# Fitting a minibinder to a Panacea domain

A tryptophan sits between an aromatic patch and an acidic rim on the target, a bacterial antitoxin SocA-like Panacea domain-containing protein. The starting design, a 63-residue minibinder, laid its first helix across this residue, with its second helix alongside. All structures and binding effects described here were inferred by computation rather than observed.

Target sequence: MVNVHDVAVYILEKMGPLMAMKLQKLVYYSQAWSLVWDEEPLFSEKIEAWANGPVVPALYNSHRGQFKVSELSEGNSSNLTPTQRETIDEVINFYGDRSSLWLSDLTHKEDPWIDARQGLMLGERGNKEITHAAMAEYYSSL

Starting binder: HIPEAELELIRLYFRVMTPARAVLKLVRRQSGSGSSLYRELKALFRELRATAGRIIEEIRRNQ

This is the structural model for those sequences.
Amino acid sequence: MVNVHDVAVYILEKMGPLMAMKLQKLVYYSQAWSLVWDEEPLFSEKIEAWANGPVVPALYNSHRGQFKVSELSEGNSSNLTPTQRETIDEVINFYGDRSSLWLSDLTHKEDPWIDARQGLMLGERGNKEITHAAMAEYYSSL
Amino acid sequence: HIPEAELELIRLYFRVMTPARAVLKLVRRQSGSGSSLYRELKALFRELRATAGRIIEEIRRNQ
């Protein structure tokens, strides 16, 4: 199984440098649509419901302190299969022109993030996991 | 802030694209990713995606 850094490196190769929070959202949506279209996860690293939307902490640790990310110290896009690249390409094509703020706002209107934030106030720090089951259920019902 | 009309278009977009990708996968499995049929279908769905994107942008501009 590829890891989240392989996916993130592929996105950076296709789009060039990105705002760190936009990279996180594109990685999140890549996982969501892999679960729906390909019926399997791209990566096993956990996704958490942070105040500004879904975040993969394992990836966050690789770009911590960076506002804009041009490269990562780990990850290899050649680990991705053609099917996995096609899925990520569709995510980039649909979401890639949107700002990190727009993407954050979108995730705040979707059940996987909302349900993982249950009991938290807007802006309150939280780190509950957004599960594969929650993502698959919501995005398949669109 | 994302208007409800835009959310509805996002939902419809993925409702169209999900079966379209299922068709591409079937053709890839049957004919291979190098086949002219697979390449032609990918090109058609690229145009569909581009048209859908223009429609979404038009609706956003008119709100």

That tryptophan is the target's Trp37. The patch also includes Trp33, Phe94 and Tyr95, while the rim carries Asp38, Glu86 and Glu90. Each variant was made from the best design so far, called the baseline, and compared with it.

## The acidic rim

Introduced into the binder, Arg21→Asn/Arg60→Tyr gave a lower predicted affinity. Arg21 had rested against the target's Trp37 and Glu90 and hydrogen-bonded to Thr87, whereas the shorter asparagine reached only Trp37. Tyr60 replaced a positive charge near the target's Arg98 with packing on Trp102. The lost reach may have outweighed that relief, and neither edit was kept.

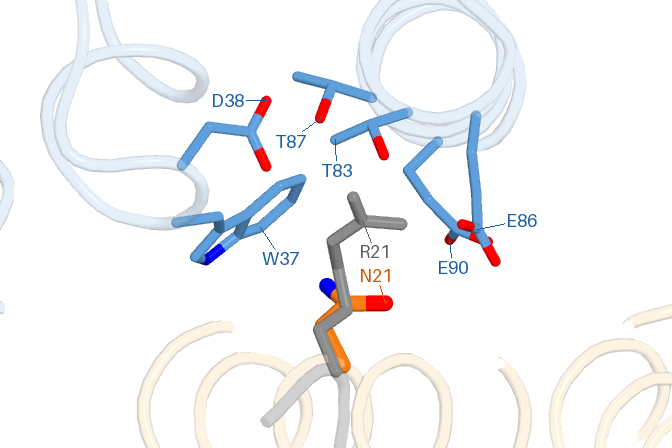
Arg21→Asn, with the old side chain gray, the new one orange, and target Trp37, Asp38, Thr83, Glu86, Thr87 and Glu90 blue. These views use one predicted model apiece and draw its polar contacts as dashes; some don't hold up in repeat predictions, and the text doesn't count them.

Introducing Arg21→Ala alone decreased the binder's computed affinity. Alanine still touched the target's Trp37 but gave up Thr87 and Glu90, and the binder's Lys25 lost its salt bridge to target Asp38. A small side chain apparently could not span this surface, so arginine stayed.

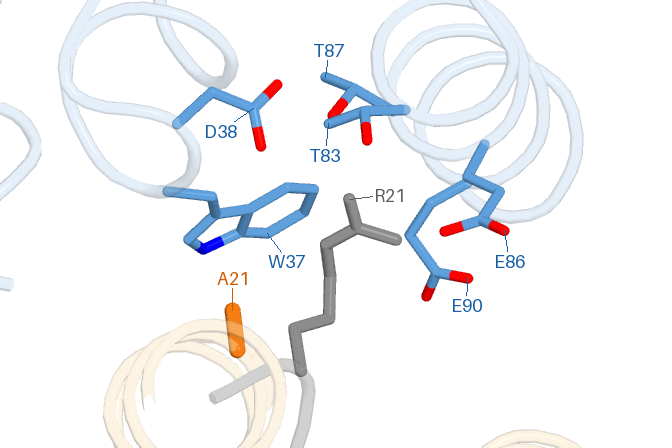
Arg21→Ala beside target Trp37, Thr87 and Glu90.

## The aromatic patch

The Tyr13→Trp variant was predicted to associate less readily than the baseline and was dropped. Both rings lay against the target's Phe94, so the contacts do not explain the difference.

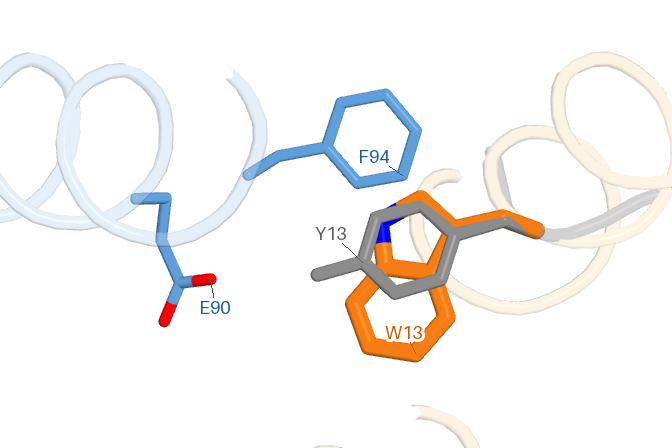
Tyr13→Trp with target Glu90 and Phe94.

The Ala22→Ile variant gained modelled affinity and became the baseline. Alanine had made no lasting contact, while isoleucine grazed the target's Trp37. The binder's Phe14 also reached target Leu142, and its Lys25 hydrogen-bonded to the backbone of target Asp38. The added nonpolar bulk may have helped seat the helix.

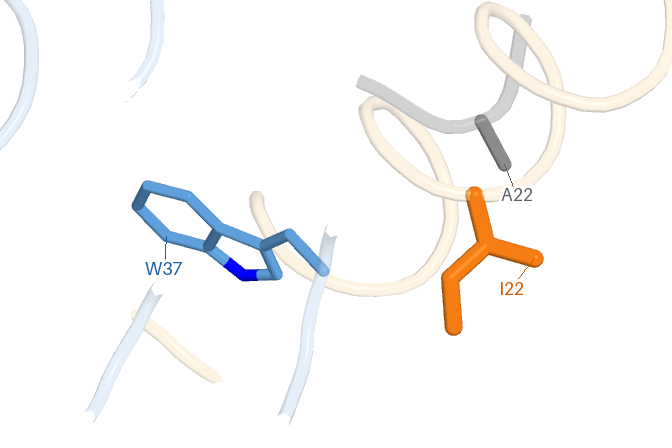
Ala22→Ile next to target Trp37.

In the predictions, Thr18→Tyr looked like a far worse binder than the baseline and was discarded. Threonine had both packed against the target's Trp37 and hydrogen-bonded to it. With tyrosine, the binder could not be placed reliably, perhaps because a large ring would not fit where a small polar group had sat.

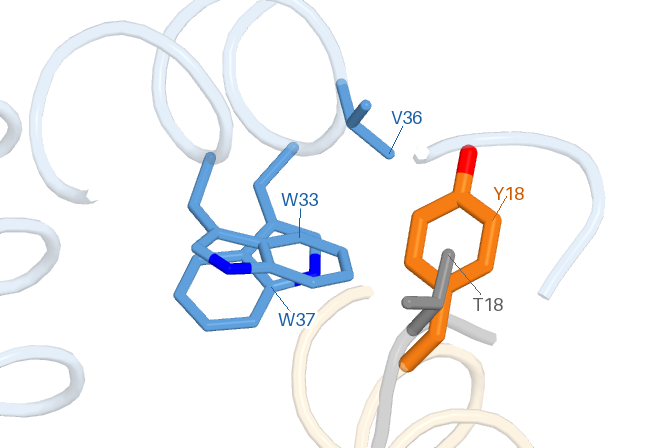
Thr18→Tyr near target Trp33, Val36 and Trp37.

Placed in the binder, Phe14→Met severely compromised its predicted affinity. Phenylalanine had nestled among the target's Trp33, Trp37, Phe94, Tyr95 and Leu142. Methionine lost Trp37 and Leu142, and the binder's Phe45 came away from target Glu90. A flexible chain probably filled this aromatic pocket less well than a flat ring, and Phe14 remained.

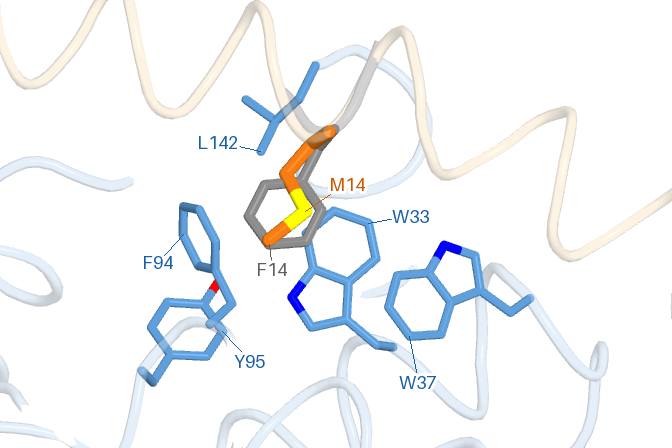
Phe14→Met among target Trp33, Trp37, Phe94, Tyr95 and Leu142.

Introducing Phe14→Ile/Lys25→Glu sharply decreased the expected affinity, and both edits were rejected. No dependable bound arrangement emerged. Isoleucine removed the ring from the pocket, while glutamate put a negative charge where lysine had touched the target's Asp38. Either could have done the damage.

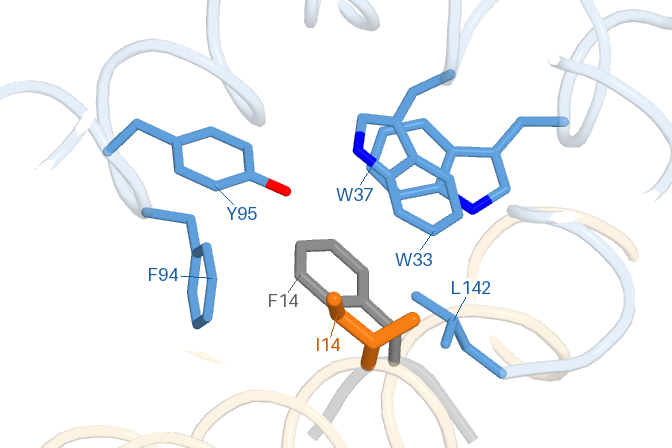
Phe14→Ile with target Trp33, Trp37, Phe94, Tyr95 and Leu142.

## Around Glu90 of the target and the binder's N-terminus

The Phe45→Tyr variant was computed to associate more readily than the baseline and replaced it. On the second helix, the ring still leaned on the target's Glu90, and its new hydroxyl added a hydrogen bond to that residue, a plausible source of the gain. The binder's Arg21 formed a salt bridge with Glu90 while releasing target Thr87, and its Lys25 lost its packing and backbone bond with target Asp38.

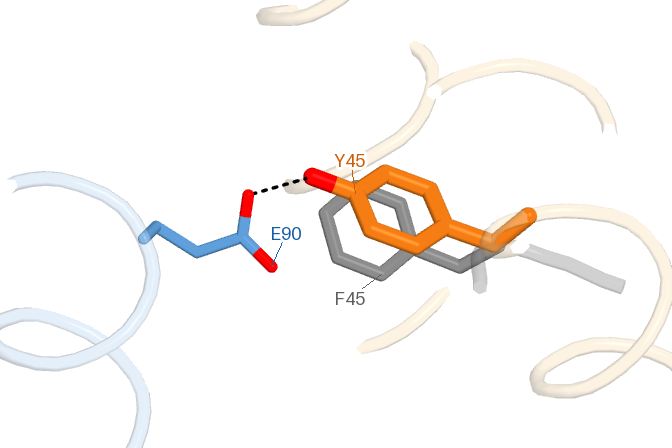
Phe45→Tyr beside target Glu90.

The Ile2→Tyr/Arg21→Lys variant lost predicted affinity and was set aside. In the binder's N-terminal loop, Tyr2 added target Lys109 to isoleucine's partners, Trp102, Asp105 and Leu106. The binder's Glu6 and Ile10 gained packing nearby, but its His1 lost a backbone hydrogen bond to Asp105. Lys21 kept target Trp37 and the Glu90 salt bridge, yet left Glu86 and no longer packed against Glu90. The cost could have arisen at either site.

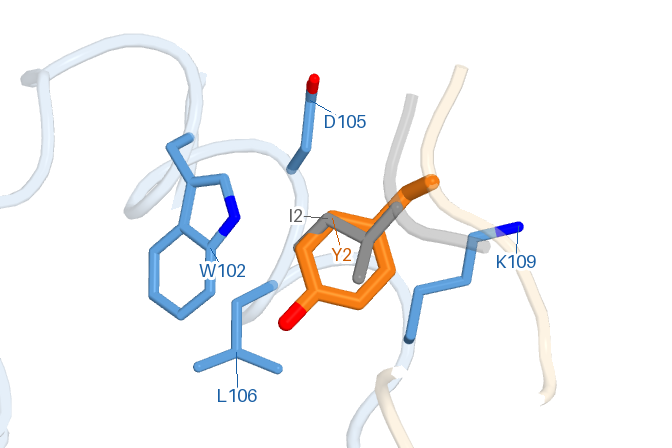
Ile2→Tyr with target Trp102, Asp105, Leu106 and Lys109.

As modelled, Arg21→Phe/Leu44→Gln looked like a better binder, and both edits entered the baseline. Phe21 gave up arginine's salt bridges but lay across the target's Trp37, Glu86, Thr87 and Glu90. The binder's Ile22 settled onto Trp37, and its Lys25 reached target Glu86 and the Thr83 backbone. Even acidic side chains offer carbon for a ring to rest on, which may explain the gain. Position 44 had no stable target contact before or after, though its contribution was not separated.

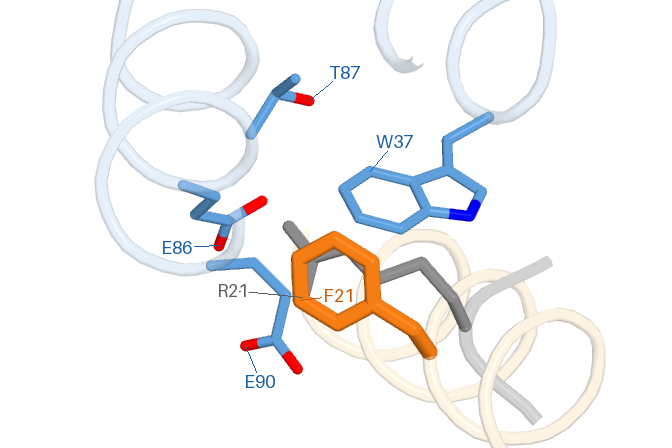
Arg21→Phe against target Trp37, Glu86, Thr87 and Glu90.

## The target's Trp37 and its surroundings

Introduced into this baseline, Ile22→Trp gave a weaker computed affinity and was not retained. Tryptophan kept the contact with target Trp37 and added a hydrogen bond to its backbone, while the binder's Arg49 gained packing on target Glu90. These additions leave the decline unexplained.

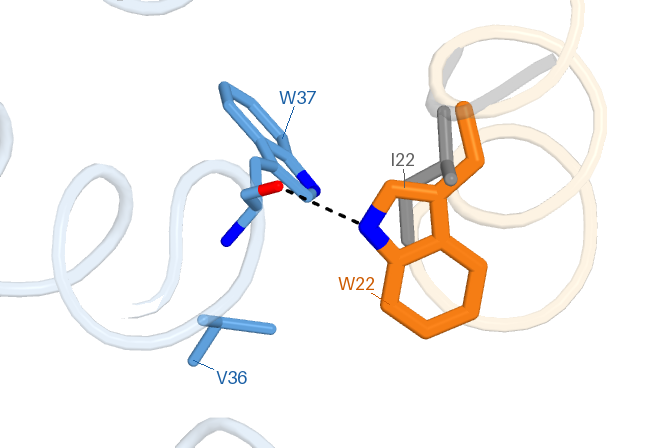
Ile22→Trp near target Val36 and Trp37.

Introducing Phe14→Ile/Ile22→Met greatly decreased predicted affinity, so the baseline stood. Met22 touched the target's Trp37 as isoleucine had. Ile14 met target Trp33, Phe94 and Leu142 but lost Trp37 and Tyr95, and the binder's Thr18 stopped packing against Trp37. A poorly filled pocket seems the likelier cause, despite a new hydrogen bond from binder Glu6 to target Trp102.

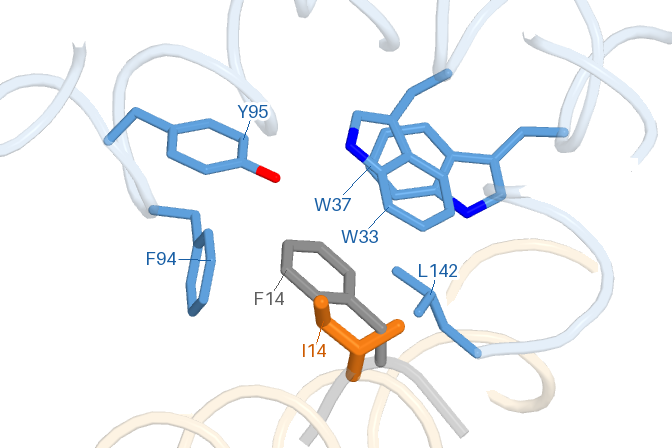
Phe14→Ile amid target Trp33, Trp37, Phe94, Tyr95 and Leu142.

The Lys25→Tyr variant was predicted to associate less readily, and lysine was kept. It had formed salt bridges with the target's Asp38 and Glu86 and hydrogen bonds with Thr87 and the Thr83 backbone. Tyrosine merely rested on Thr83. Gains elsewhere, including a salt bridge from binder Lys42 to Glu86, apparently could not replace that polar network.

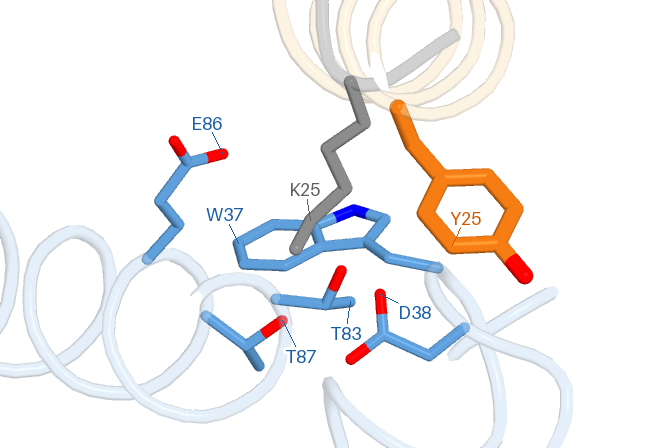
Lys25→Tyr with target Asp38, Thr83, Glu86 and Thr87.

The Phe14→His/Arg49→Pro variant lost a great deal of modelled affinity and was abandoned. His14 hydrogen-bonded to the target's Tyr95 but no longer reached Trp37. Pro49 only brushed target Glu90 and Asn93, without arginine's salt bridge, and the binder's Phe21 slipped off target Glu86 and Thr87. A polar ring in a nonpolar pocket and a proline within a helix could both have contributed.

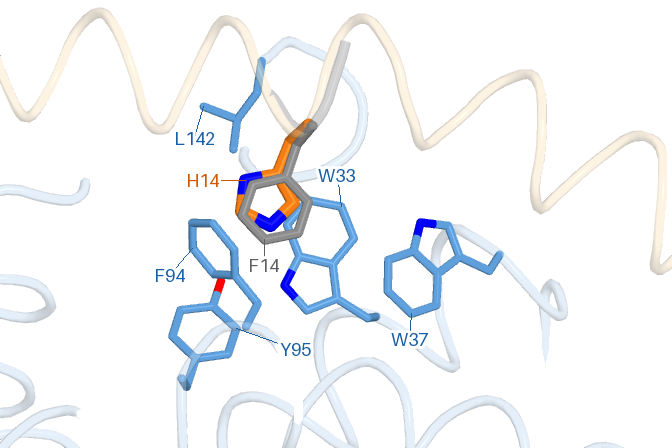
Phe14→His among target Trp33, Trp37, Phe94, Tyr95 and Leu142.

By computation, Ile10→Thr/Phe21→Arg looked like a worse binder and went no further. Thr10 held the target's Phe94 but lost Trp102, and the salt bridge from binder Glu6 to target Arg98 disappeared. Arg21 paired with target Glu86 but left Thr87, while the binder's Ile22 lost its packing on target Trp37. Reduced nonpolar contact at either site may have been responsible.

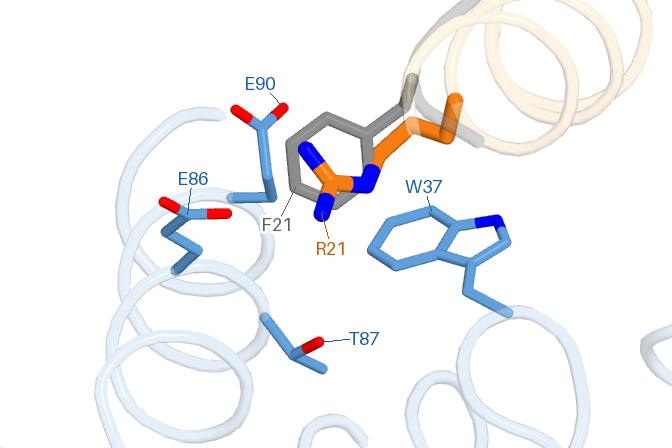
Phe21→Arg beside target Trp37, Glu86, Thr87 and Glu90.

## The margins of the interface

Introduced together, Leu9→Ala/Ile59→Val gave an improved predicted affinity and were carried forward. Neither position made a persistent target contact before or after, but the binder's Ile56 now rested on target Phe94. The smaller side chains may have let the helices settle differently, an indirect effect that cannot be assigned to either edit.

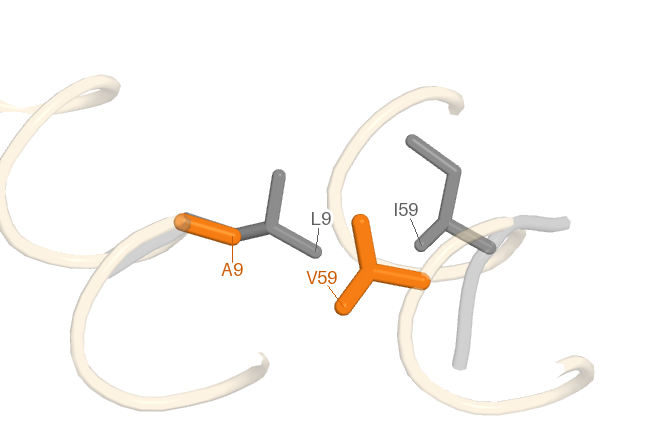
Leu9→Ala/Ile59→Val, with no target residue near enough to draw.

Introducing Arg60→Tyr alone decreased the computed affinity, so arginine stayed. The edit removed a positive charge near the target's Arg98, but this time tyrosine found no steady partner. Relieving an apparent repulsion did not help, and the contacts do not show why.

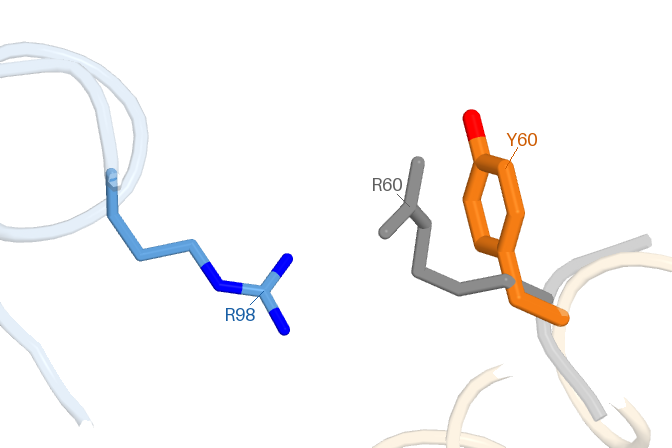
Arg60→Tyr near target Arg98.

## The interface as a whole

The best design combined Leu9→Ala/Arg21→Phe/Ala22→Ile/Leu44→Gln/Phe45→Tyr/Ile59→Val. It was predicted to bind far better than the starting design, with a confidently modelled interface.

Final binder: HIPEAELEAIRLYFRVMTPAFIVLKLVRRQSGSGSSLYRELKAQYRELRATAGRIIEEVRRNQ

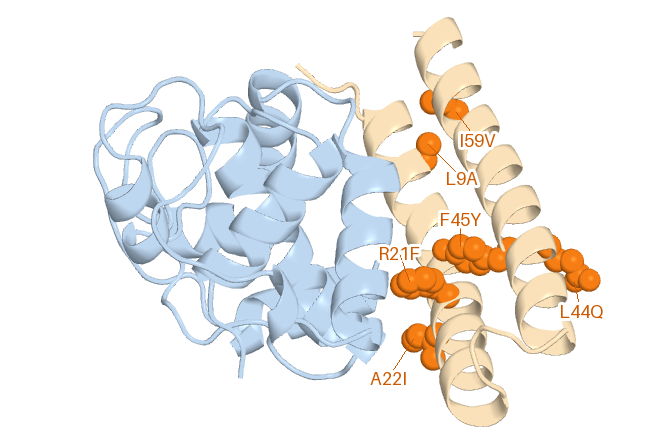
The final complex, with the target pale blue, the binder pale orange and side chains that differ from the start as orange spheres.

At the centre, the predictions favor Phe14 in the target's aromatic pocket and the small, hydrogen-bonding Thr18 against target Trp37. Every variant that altered either binder residue fared far worse, although several carried a second edit. Around them, the favored binder has Ile22 on Trp37, and Ile10 and Tyr13 on target Phe94.

Along the acidic rim, the predictions favor a mixture of packing and polar bonds. The binder's Phe21, adopted together with Gln44, covers the surface, its Lys25 supplies positive charge, and its Tyr45 hydrogen-bonds to target Glu90. Its Arg28 and Arg49 add salt bridges to target Glu86 and Glu90.

The same predictions argue against short side chains at binder position 21, tyrosine at 18, 25 or 60, tryptophan at 13 or 22, and probably proline within the second helix. Extra bulk or an extra contact did not reliably raise the expected affinity, so each edit is best judged along with what its neighbours gain and lose.